Target, a single-stranded DNA-binding protein from Rhodococcus: MALANLSGKGFIIGEIELKFIGDRPVANFPVAFNKDKKNESTGQWEKDKSAVIRCAAWGPLAEFVKENFDAKTEIELSGEFYIRPYEKDGETRQSAELTVRTVSSPIPKRKSNNDAPADPWGSA

Starting design, a 94-residue minibinder: SLFNHYYGGLRNLLPREQLEELIDIFDFIRLDDGNALRDVERALRRILRARRRGENVERVIRRAVREFLRKYNEPAEAEESFADFFRRAVAANQ

Predicted starting complex, target first:
């Protein structure tokens, strides 16, 4: 039995935090995955579903992410997904987490000053 | 913070800097379980006992780390980091 794998293109919505255990790093960063739908009445694209996942990268991958990505940028990644309970302010909460195995950056576009999406209707 | 709590057994087994490192990492990965530091102490004592008995220390470290990660729902990708932590802790107890 294995945990579910998740892969896709998301948007880094917060700071990439890096810590070390000795000389071995770990990074945490929040990624939003959004799906849009076309409103049949207006013809406009709107959010349909979304998820924010706390991504973790360990070892050399952690340094790679910290060095090559920033908040407010796109990232393609895959890894193992799980839900972790934790306590905050006396309440038990659930954290959607992804242990990252692969990372890549989107292919640069010809006239992008703001990392425009791959299609003109995409959202971040 | 877990750093502000007295952990007598671990204080006697780890250099101060390594105990501080452990507490800082537990905060970072949101390992907020009151038994986690005690479980690290138990694992370290198990590993040190294995060394005294001439057992394969690396194998015992790996087994203890895997058990710990599973108990606290930490990913297998963390294994090498925690194995390295224990190797350093064992070396400090010569």
């Amino acid at each position: 039995m294995a945990l579910a794998n998740l892969s896709g293109k998301g948007f880094i919505i917060g700071e990439i935090e890096l810590k070390f255990i000795g000389d071995r790093p770990v990074a945490n960063f929040p990624v939003a995955f959004n799906k849009d739908k076309k409103n049949e009445s207006t013809g406009q694209w709107e959010k349909d579903k979304s998820a924010v996942i706390r991504c973790a990268a360990w070892g050399p991958l952690a340094e790679f992410v910290k060095e090559n990505f920033d908040a407010k940028t796109e990232i393609e990644l895959s890894g193992e997904f799980y839900i972790r309970p934790y306590e905050k302010d006396g309440e038990t909460r659930q954290s959607a987490e992804l242990t990252v195995r692969t990372v890549s950056s989107p292919i640069p576009k010809r006239k992008s000053n703001n990392d425009a999406p791959a299609d003109p209707w995409g959202s971040a | 913070s877990l750093f502000n709590h007295y952990y007598g057994g671990l204080r006697n087994l780890l250099p101060r800097e390594q105990l501080e490192e452990l507490i800082d990492i537990f905060d970072f990965i949101r390992l907020d379980d009151g038994n986690a530091l005690r479980d690290v102490e138990r694992a370290l004592r198990r590993i040190l006992r294995a060394r005294r008995r001439g057992e394969n220390v690396e194998r015992v470290i790996r087994r203890a780390v895997r058990e710990f990660l599973r108990k606290y729902n930490e990913p297998a990708e963390a294994e090498e980091s925690f194995a390295d932590f224990f190797r350093r802790a064992v070396a400090a107890n010569q």

The site lay mostly on the target's strands, where hydrophobic I21, V26 and W58 sat among charged residues such as K19, R24, R54 and R84. The binder covered it with helix 2, helix 5 and the loops beside them. All structures and binding effects here were computed, and confirming them would take experiments. Each step was made on, and compared with, the best design up to that point, called the parent.

## Step 1: F28K

F28K, in helix 2, gave a poorer predicted binder. The phenylalanine had rested against target E17, K19, V26 and N28, whereas the lysine variant could not be placed reliably. Losing the ring and putting a positive charge near target K19 may both have mattered.

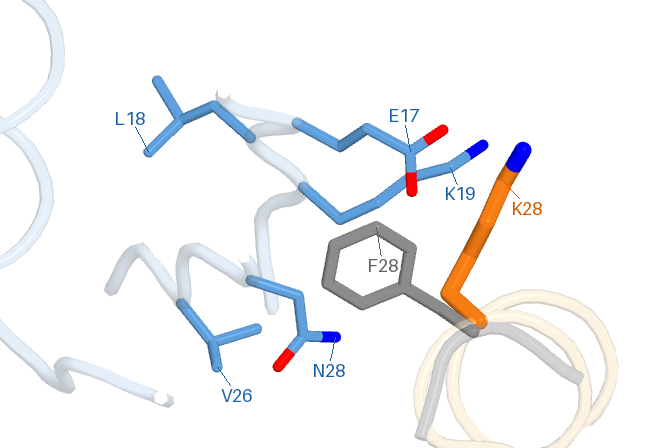
F28K laid onto the parent's pose, with the old side chain gray, the new one orange, and target E17, K19, V26 and N28 blue. Here and below, any dashes link polar atoms that lie close in one sampled model; the text follows the consensus of the predictions, so the two can differ.

## Step 2: E74L

With the loop mutation E74L, predicted affinity rose sharply, and this variant became the parent. The glutamate had formed a salt bridge with target R84, and the leucine lay against that arginine instead. The backbones of binder I29 and R30 gained hydrogen bonds to R84, and R30 also reached target Y86. Removing the salt bridge may have freed the arginine to engage the binder's backbone while leucine supported it.

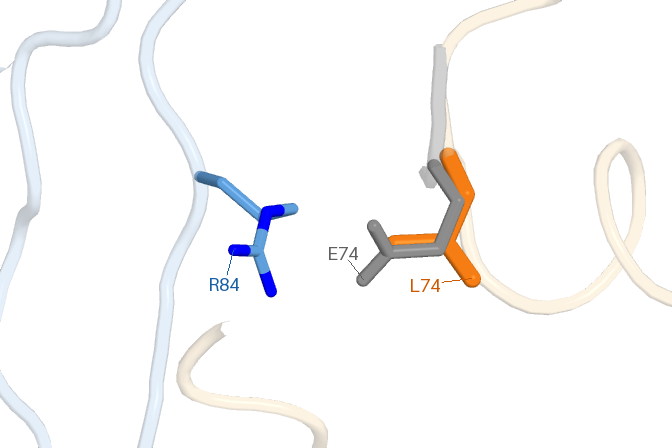
E74L beside target R84.

## Step 3: D32F

D32F, in the loop after helix 2, ranked lower than the E74L parent. The aspartate had only grazed target E87, while the phenylalanine leaned on target Y86. That added contact did not explain the decline, though an exposed loop position may simply have suited a polar residue better.

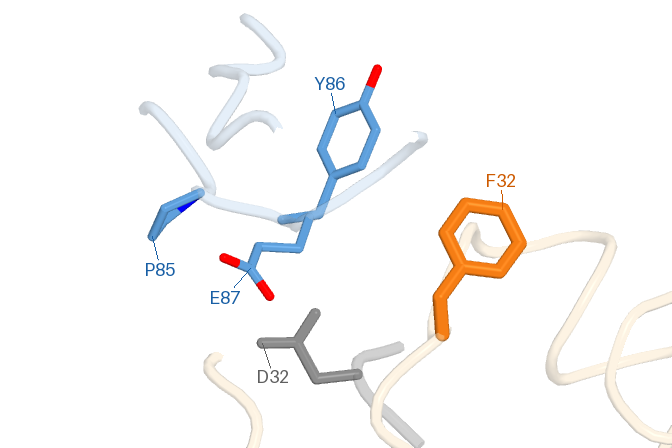
D32F with target P85, Y86 and E87.

## Step 4: E21F+D24Q

The helix 2 pair E21F+D24Q was predicted to be very harmful. Binder position 21 traded a hydrogen bond to the backbone of target G22 for contact with target F20. Position 24 lost its salt bridge to target K19 and found no lasting partner. In helix 5, D84 and F85 also came away from target R24 and I21, respectively. Neither mutation was tested alone, so the blame could not be divided.

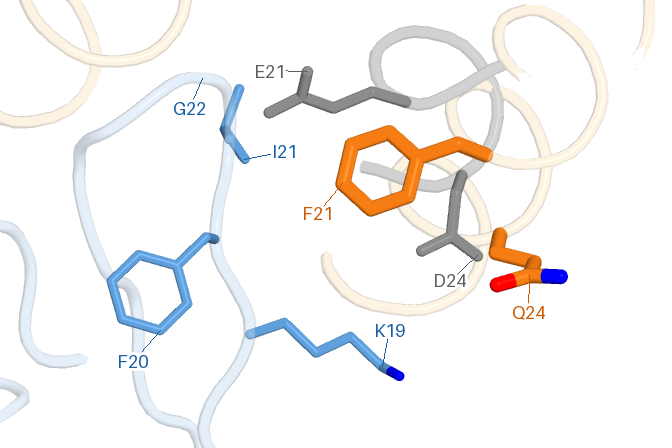
E21F+D24Q with target K19, F20, I21 and G22.

## Step 5: S81G

S81G, in helix 5, left predicted affinity about unchanged and was not kept. The serine had contacted target R24 and W58; the glycine only skimmed target I21, G22 and R24. The backbone bonds from binder I29 and R30 to target R84 disappeared, but binder Y72 formed one, and binder D84 met target G22 and D23. These gains and losses may have cancelled.

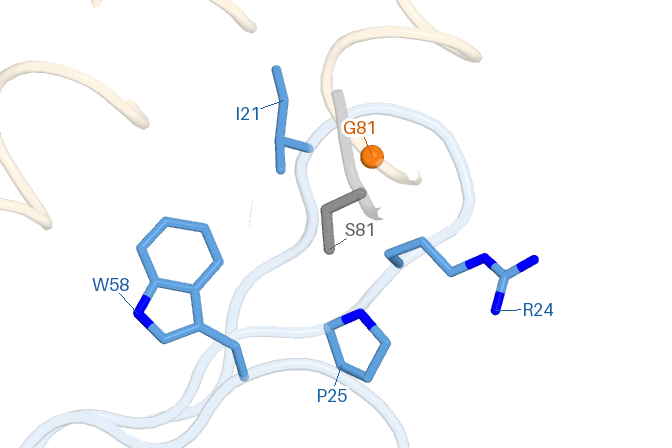
S81G with target I21, R24, P25 and W58.

## Step 6: I29D

Predicted affinity fell steeply with I29D, at the end of helix 2. The isoleucine had touched target W58 while its backbone bonded to target R84, and the aspartate variant had no dependable binding position. A charge next to the tryptophan was probably costly, since a carboxylate gives up favorable contacts with water when buried.

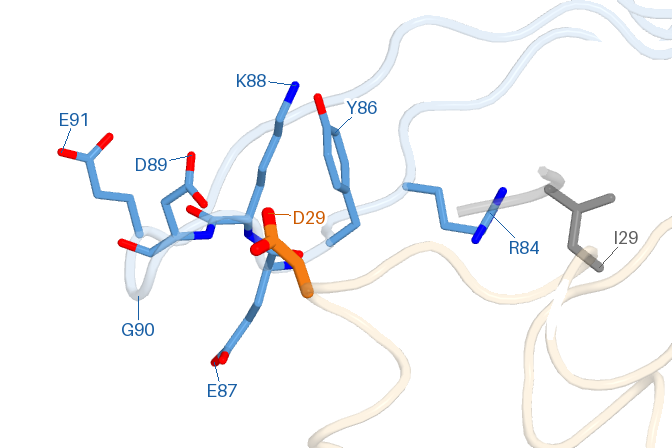
I29D laid onto the parent's pose, with target R84, Y86, E87 and K88.

## Step 7: E21N+F28Q

E21N+F28Q was predicted to be harmless but no improvement, so the parent stayed. Binder N21 hydrogen-bonded to the target backbone at F20 instead of G22. Binder Q28 kept the ring's contacts with target E17, K19 and N28, and made hydrogen bonds to N28 and the backbones of E17 and V26. The salt bridge from binder D24 to target K19 was lost, while one formed from binder D27 to target K88. At least in this pairing, hydrogen bonds seemed able to stand in for an aromatic ring at position 28.

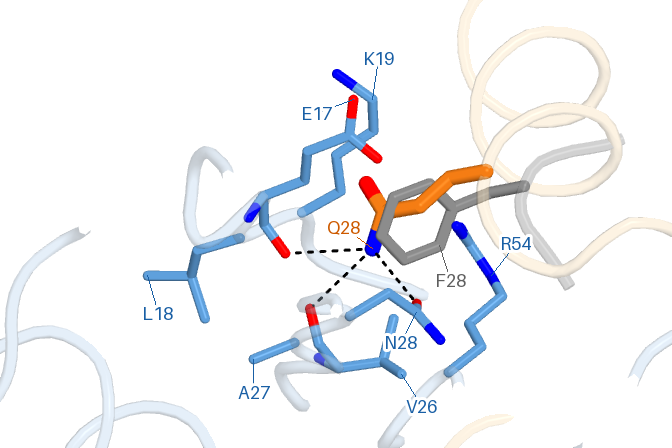
F28Q with target E17, K19, V26, N28 and R54.

## Step 8: R30W+A78I

Combining R30W in the loop with A78I in helix 5 was expected to hurt. Binder R30 had sat near the like charge of target R54, but it also touched target Y86 and hydrogen-bonded to target R84 and S95. The tryptophan lay against target N28, R54 and C55 instead, while binder I78 kept target W58 and added R24. The whole binder shifted and lost the backbone bonds from its residues 28 and 29, suggesting that one or both larger side chains fitted poorly.

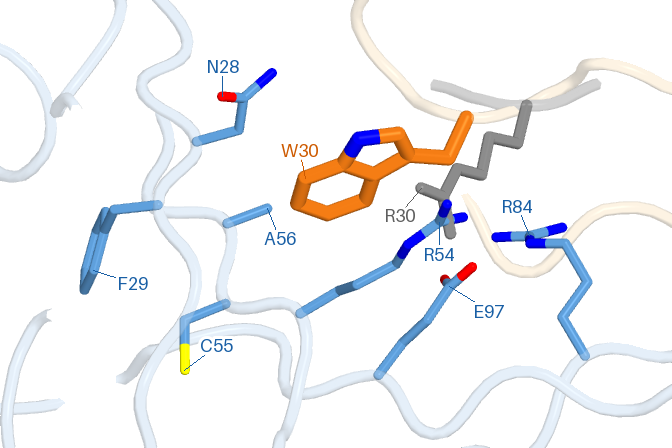
R30W with target N28, R54, C55 and R84.

## Step 9: E77W

E77W, in helix 5, ranked far lower. The glutamate had lain against target W58 and T99. The tryptophan kept W58 but left T99 for target R24, G59 and P60, and binder I29 and R30 lost their backbone bonds to target R84. The bulky ring probably disturbed more than its new contacts repaid.

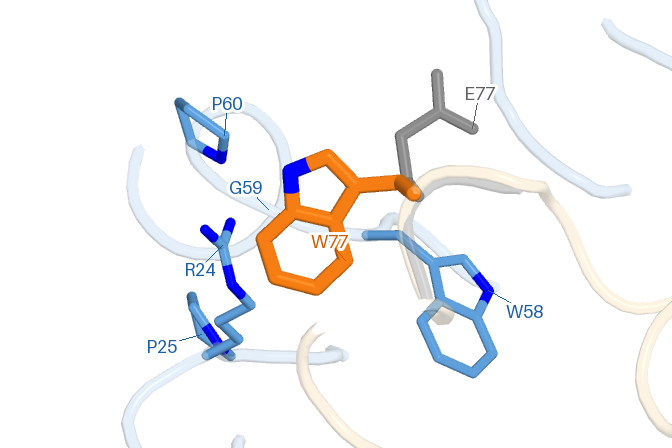
E77W, with the parent laid onto the new pose, beside target R24, W58, G59 and P60.

## Step 10: E80W

One turn along helix 5, E80W produced a much poorer predicted binder. Both side chains rested on target R24, so the contacts did not account for the drop. One possibility was that the acid had complemented the arginine's charge even without a salt bridge.

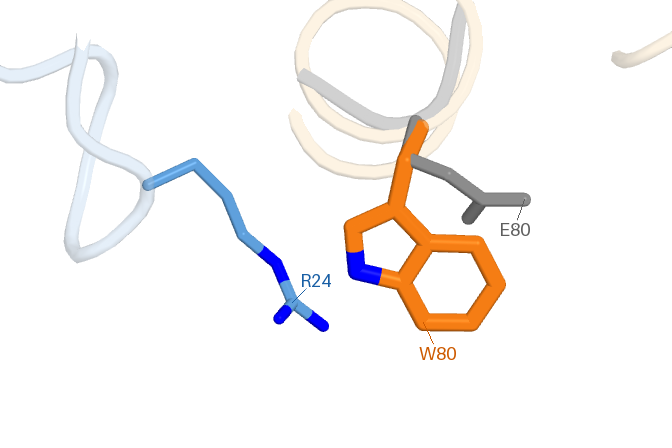
E80W beside target R24.

## Step 11: I25F+I29F

I25F+I29F, both in helix 2, was expected to hurt badly. Binder position 25 kept target I21 but exchanged V26 for W58, and position 29 kept W58 but lost its backbone bond to target R84. Binder R30 lost its R84 bond too, and binder F28 left target E17 and K19. Hydrophobicity alone was apparently not enough, and the two rings may have been too large for the helix to seat as before.

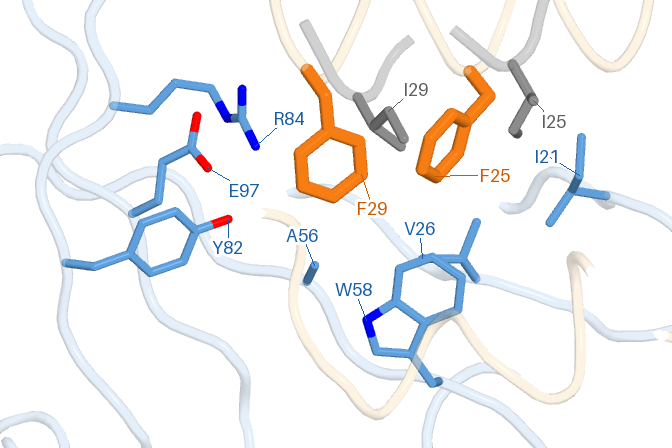
I25F+I29F with target I21, V26, W58 and R84.

## Step 12: F28I+A78G

F28I+A78G caused a large fall in predicted affinity. In the parent, F28 had spanned target E17, K19, V26 and N28, and A78 had touched target W58. The variant's placement was too uncertain to assign contacts. Isoleucine lacks both the reach of phenylalanine and the hydrogen bonding of glutamine, and glycine tends to weaken helices, so either could have been responsible.

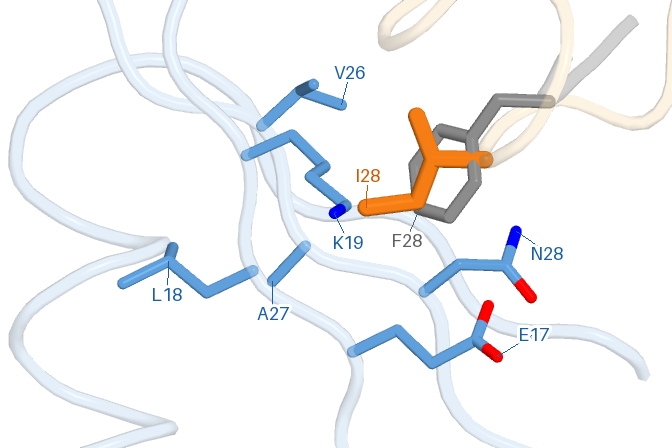
F28I with target E17, K19, V26 and N28.

## Step 13: N73F+R88Q

N73F+R88Q gave a better predicted binder, and both mutations joined E74L in the parent. Binder N73, in a loop, had touched only target R84. The phenylalanine covered R84 and P85, and its backbone hydrogen-bonded to target Y82. In helix 5, position 88 stayed against target G22 and swapped a salt bridge with target D23 for a hydrogen bond. Binder D32 also gained a salt bridge to target K88. The broader loop contact was a plausible cause, but neither mutation was isolated.

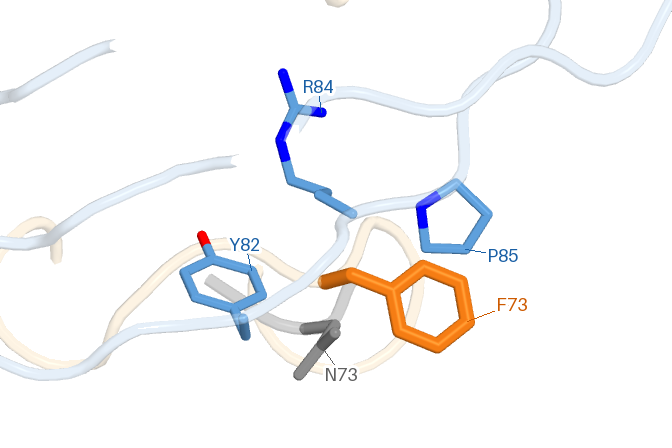
N73F with target Y82, R84 and P85.

## Step 14: S81G

Tried again on the new parent, S81G ranked lower. The serine had been seated against target I21 and W58, whereas glycine made only faint contact with target I21, G22 and R24. The bonds from binder I29 and R30 to target R84 vanished again, along with the bond from R30 to target S95. The compensating contacts of step 5 did not appear, which may explain the different result.

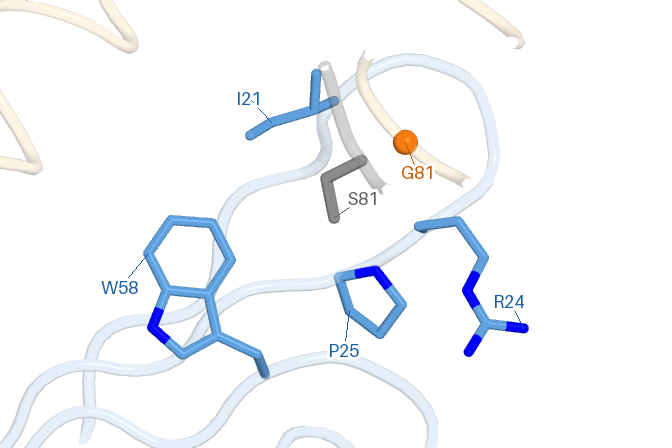
S81G beside target I21, R24, P25 and W58.

## Step 15: F82W+D84S

The helix 5 pair F82W+D84S was predicted to be helpful and was carried forward. Binder W82 kept the phenylalanine's contact with target I21 but not the one with W58. Binder D84 had sat close to the like charge of target D23. Serine kept the hydrogen bond to that residue's backbone and the contact with target R24, and added a bond to the D23 side chain, which binder Q88 gave up. Replacing repulsion with a hydrogen bond made chemical sense, although the tryptophan may also have contributed.

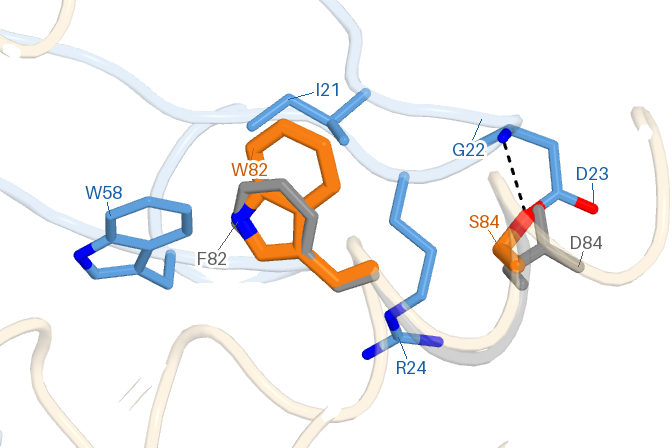
F82W+D84S with target I21, D23, R24 and W58.

## Step 16: R30G+F73D

Predicted affinity fell with the two loop mutations R30G+F73D. Glycine lost the arginine's contacts with target R54, Y86 and S95 and scarcely reached R84. Aspartate held none of the phenylalanine's contacts with target Y82, R84 and P85. Binder I29 and L74 also let go of R84, so the pair seemed to dismantle the cluster around that arginine.

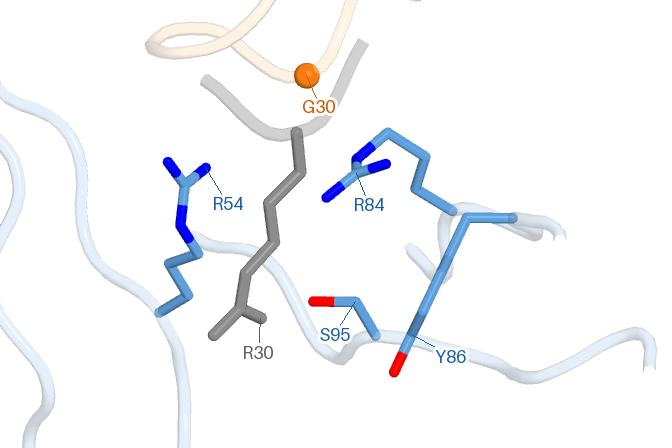
R30G with target R54, R84, Y86 and S95.

## Step 17: S81G+W82F

S81G+W82F ranked lower, leaving the step 15 parent in place. Glycine again replaced the serine's contacts with target I21 and W58 by marginal ones, while the restored phenylalanine still met I21. Binder F73 lost its hold on target Y82 and R84. Given step 14, the glycine was a reasonable suspect, but the reversion's own effect remained unknown.

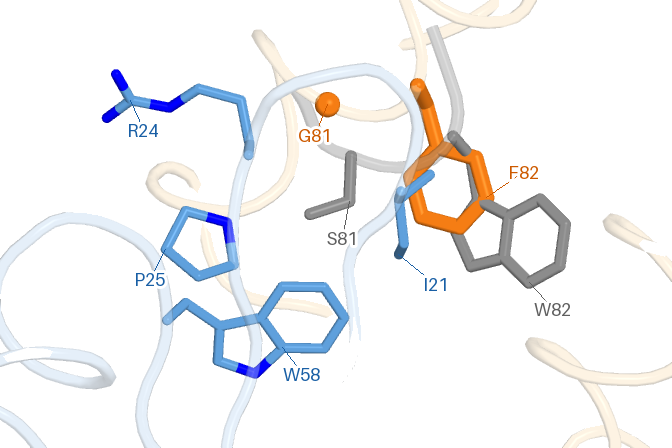
S81G+W82F with target I21, R24, P25 and W58.

## The final design and what the predictions favored

The best design came from step 15. It carried N73F+E74L+F82W+D84S+R88Q, had a confidently modelled interface, and was a far better predicted binder than the start.

Final sequence: SLFNHYYGGLRNLLPREQLEELIDIFDFIRLDDGNALRDVERALRRILRARRRGENVERVIRRAVREFLRKYFLPAEAEESWASFFRQAVAANQ

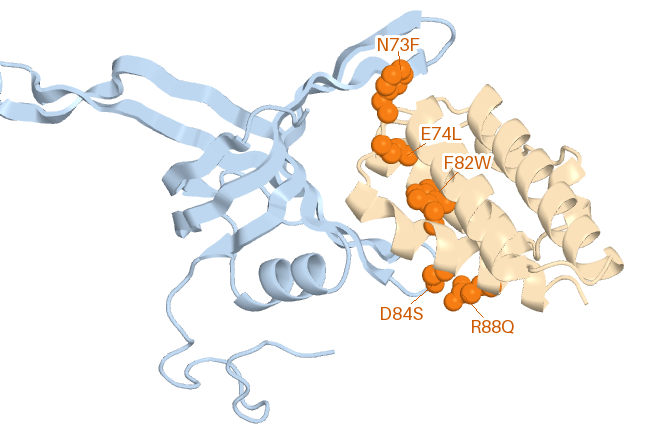
The final complex, with the target pale blue, the binder pale orange, and side chains that differ from the start as orange spheres.

The predictions favored surrounding target R84 with nonpolar side chains at binder positions 73 and 74 and backbone hydrogen bonds from I29 and R30. Leucine at 74 had the clearest support, since it ranked far above a salt-bridging glutamate as a single mutation.

Over target I21 and W58, they favored compact binder residues (I25, P75, A78 and S81) with an aromatic at 82. Binder position 28 suited phenylalanine, with glutamine tolerated alongside E21N. Near target D23, the preferred design had neutral polar residues at 84 and 88, though each arrived in a pair.

The predictions argued against lysine at binder position 28, aspartate at 29, phenylalanine at 32, and tryptophan in place of the glutamates at 77 and 80. Glycine at 81 was neutral at best, and pairs that replaced R30 or enlarged both I25 and I29 ranked lower.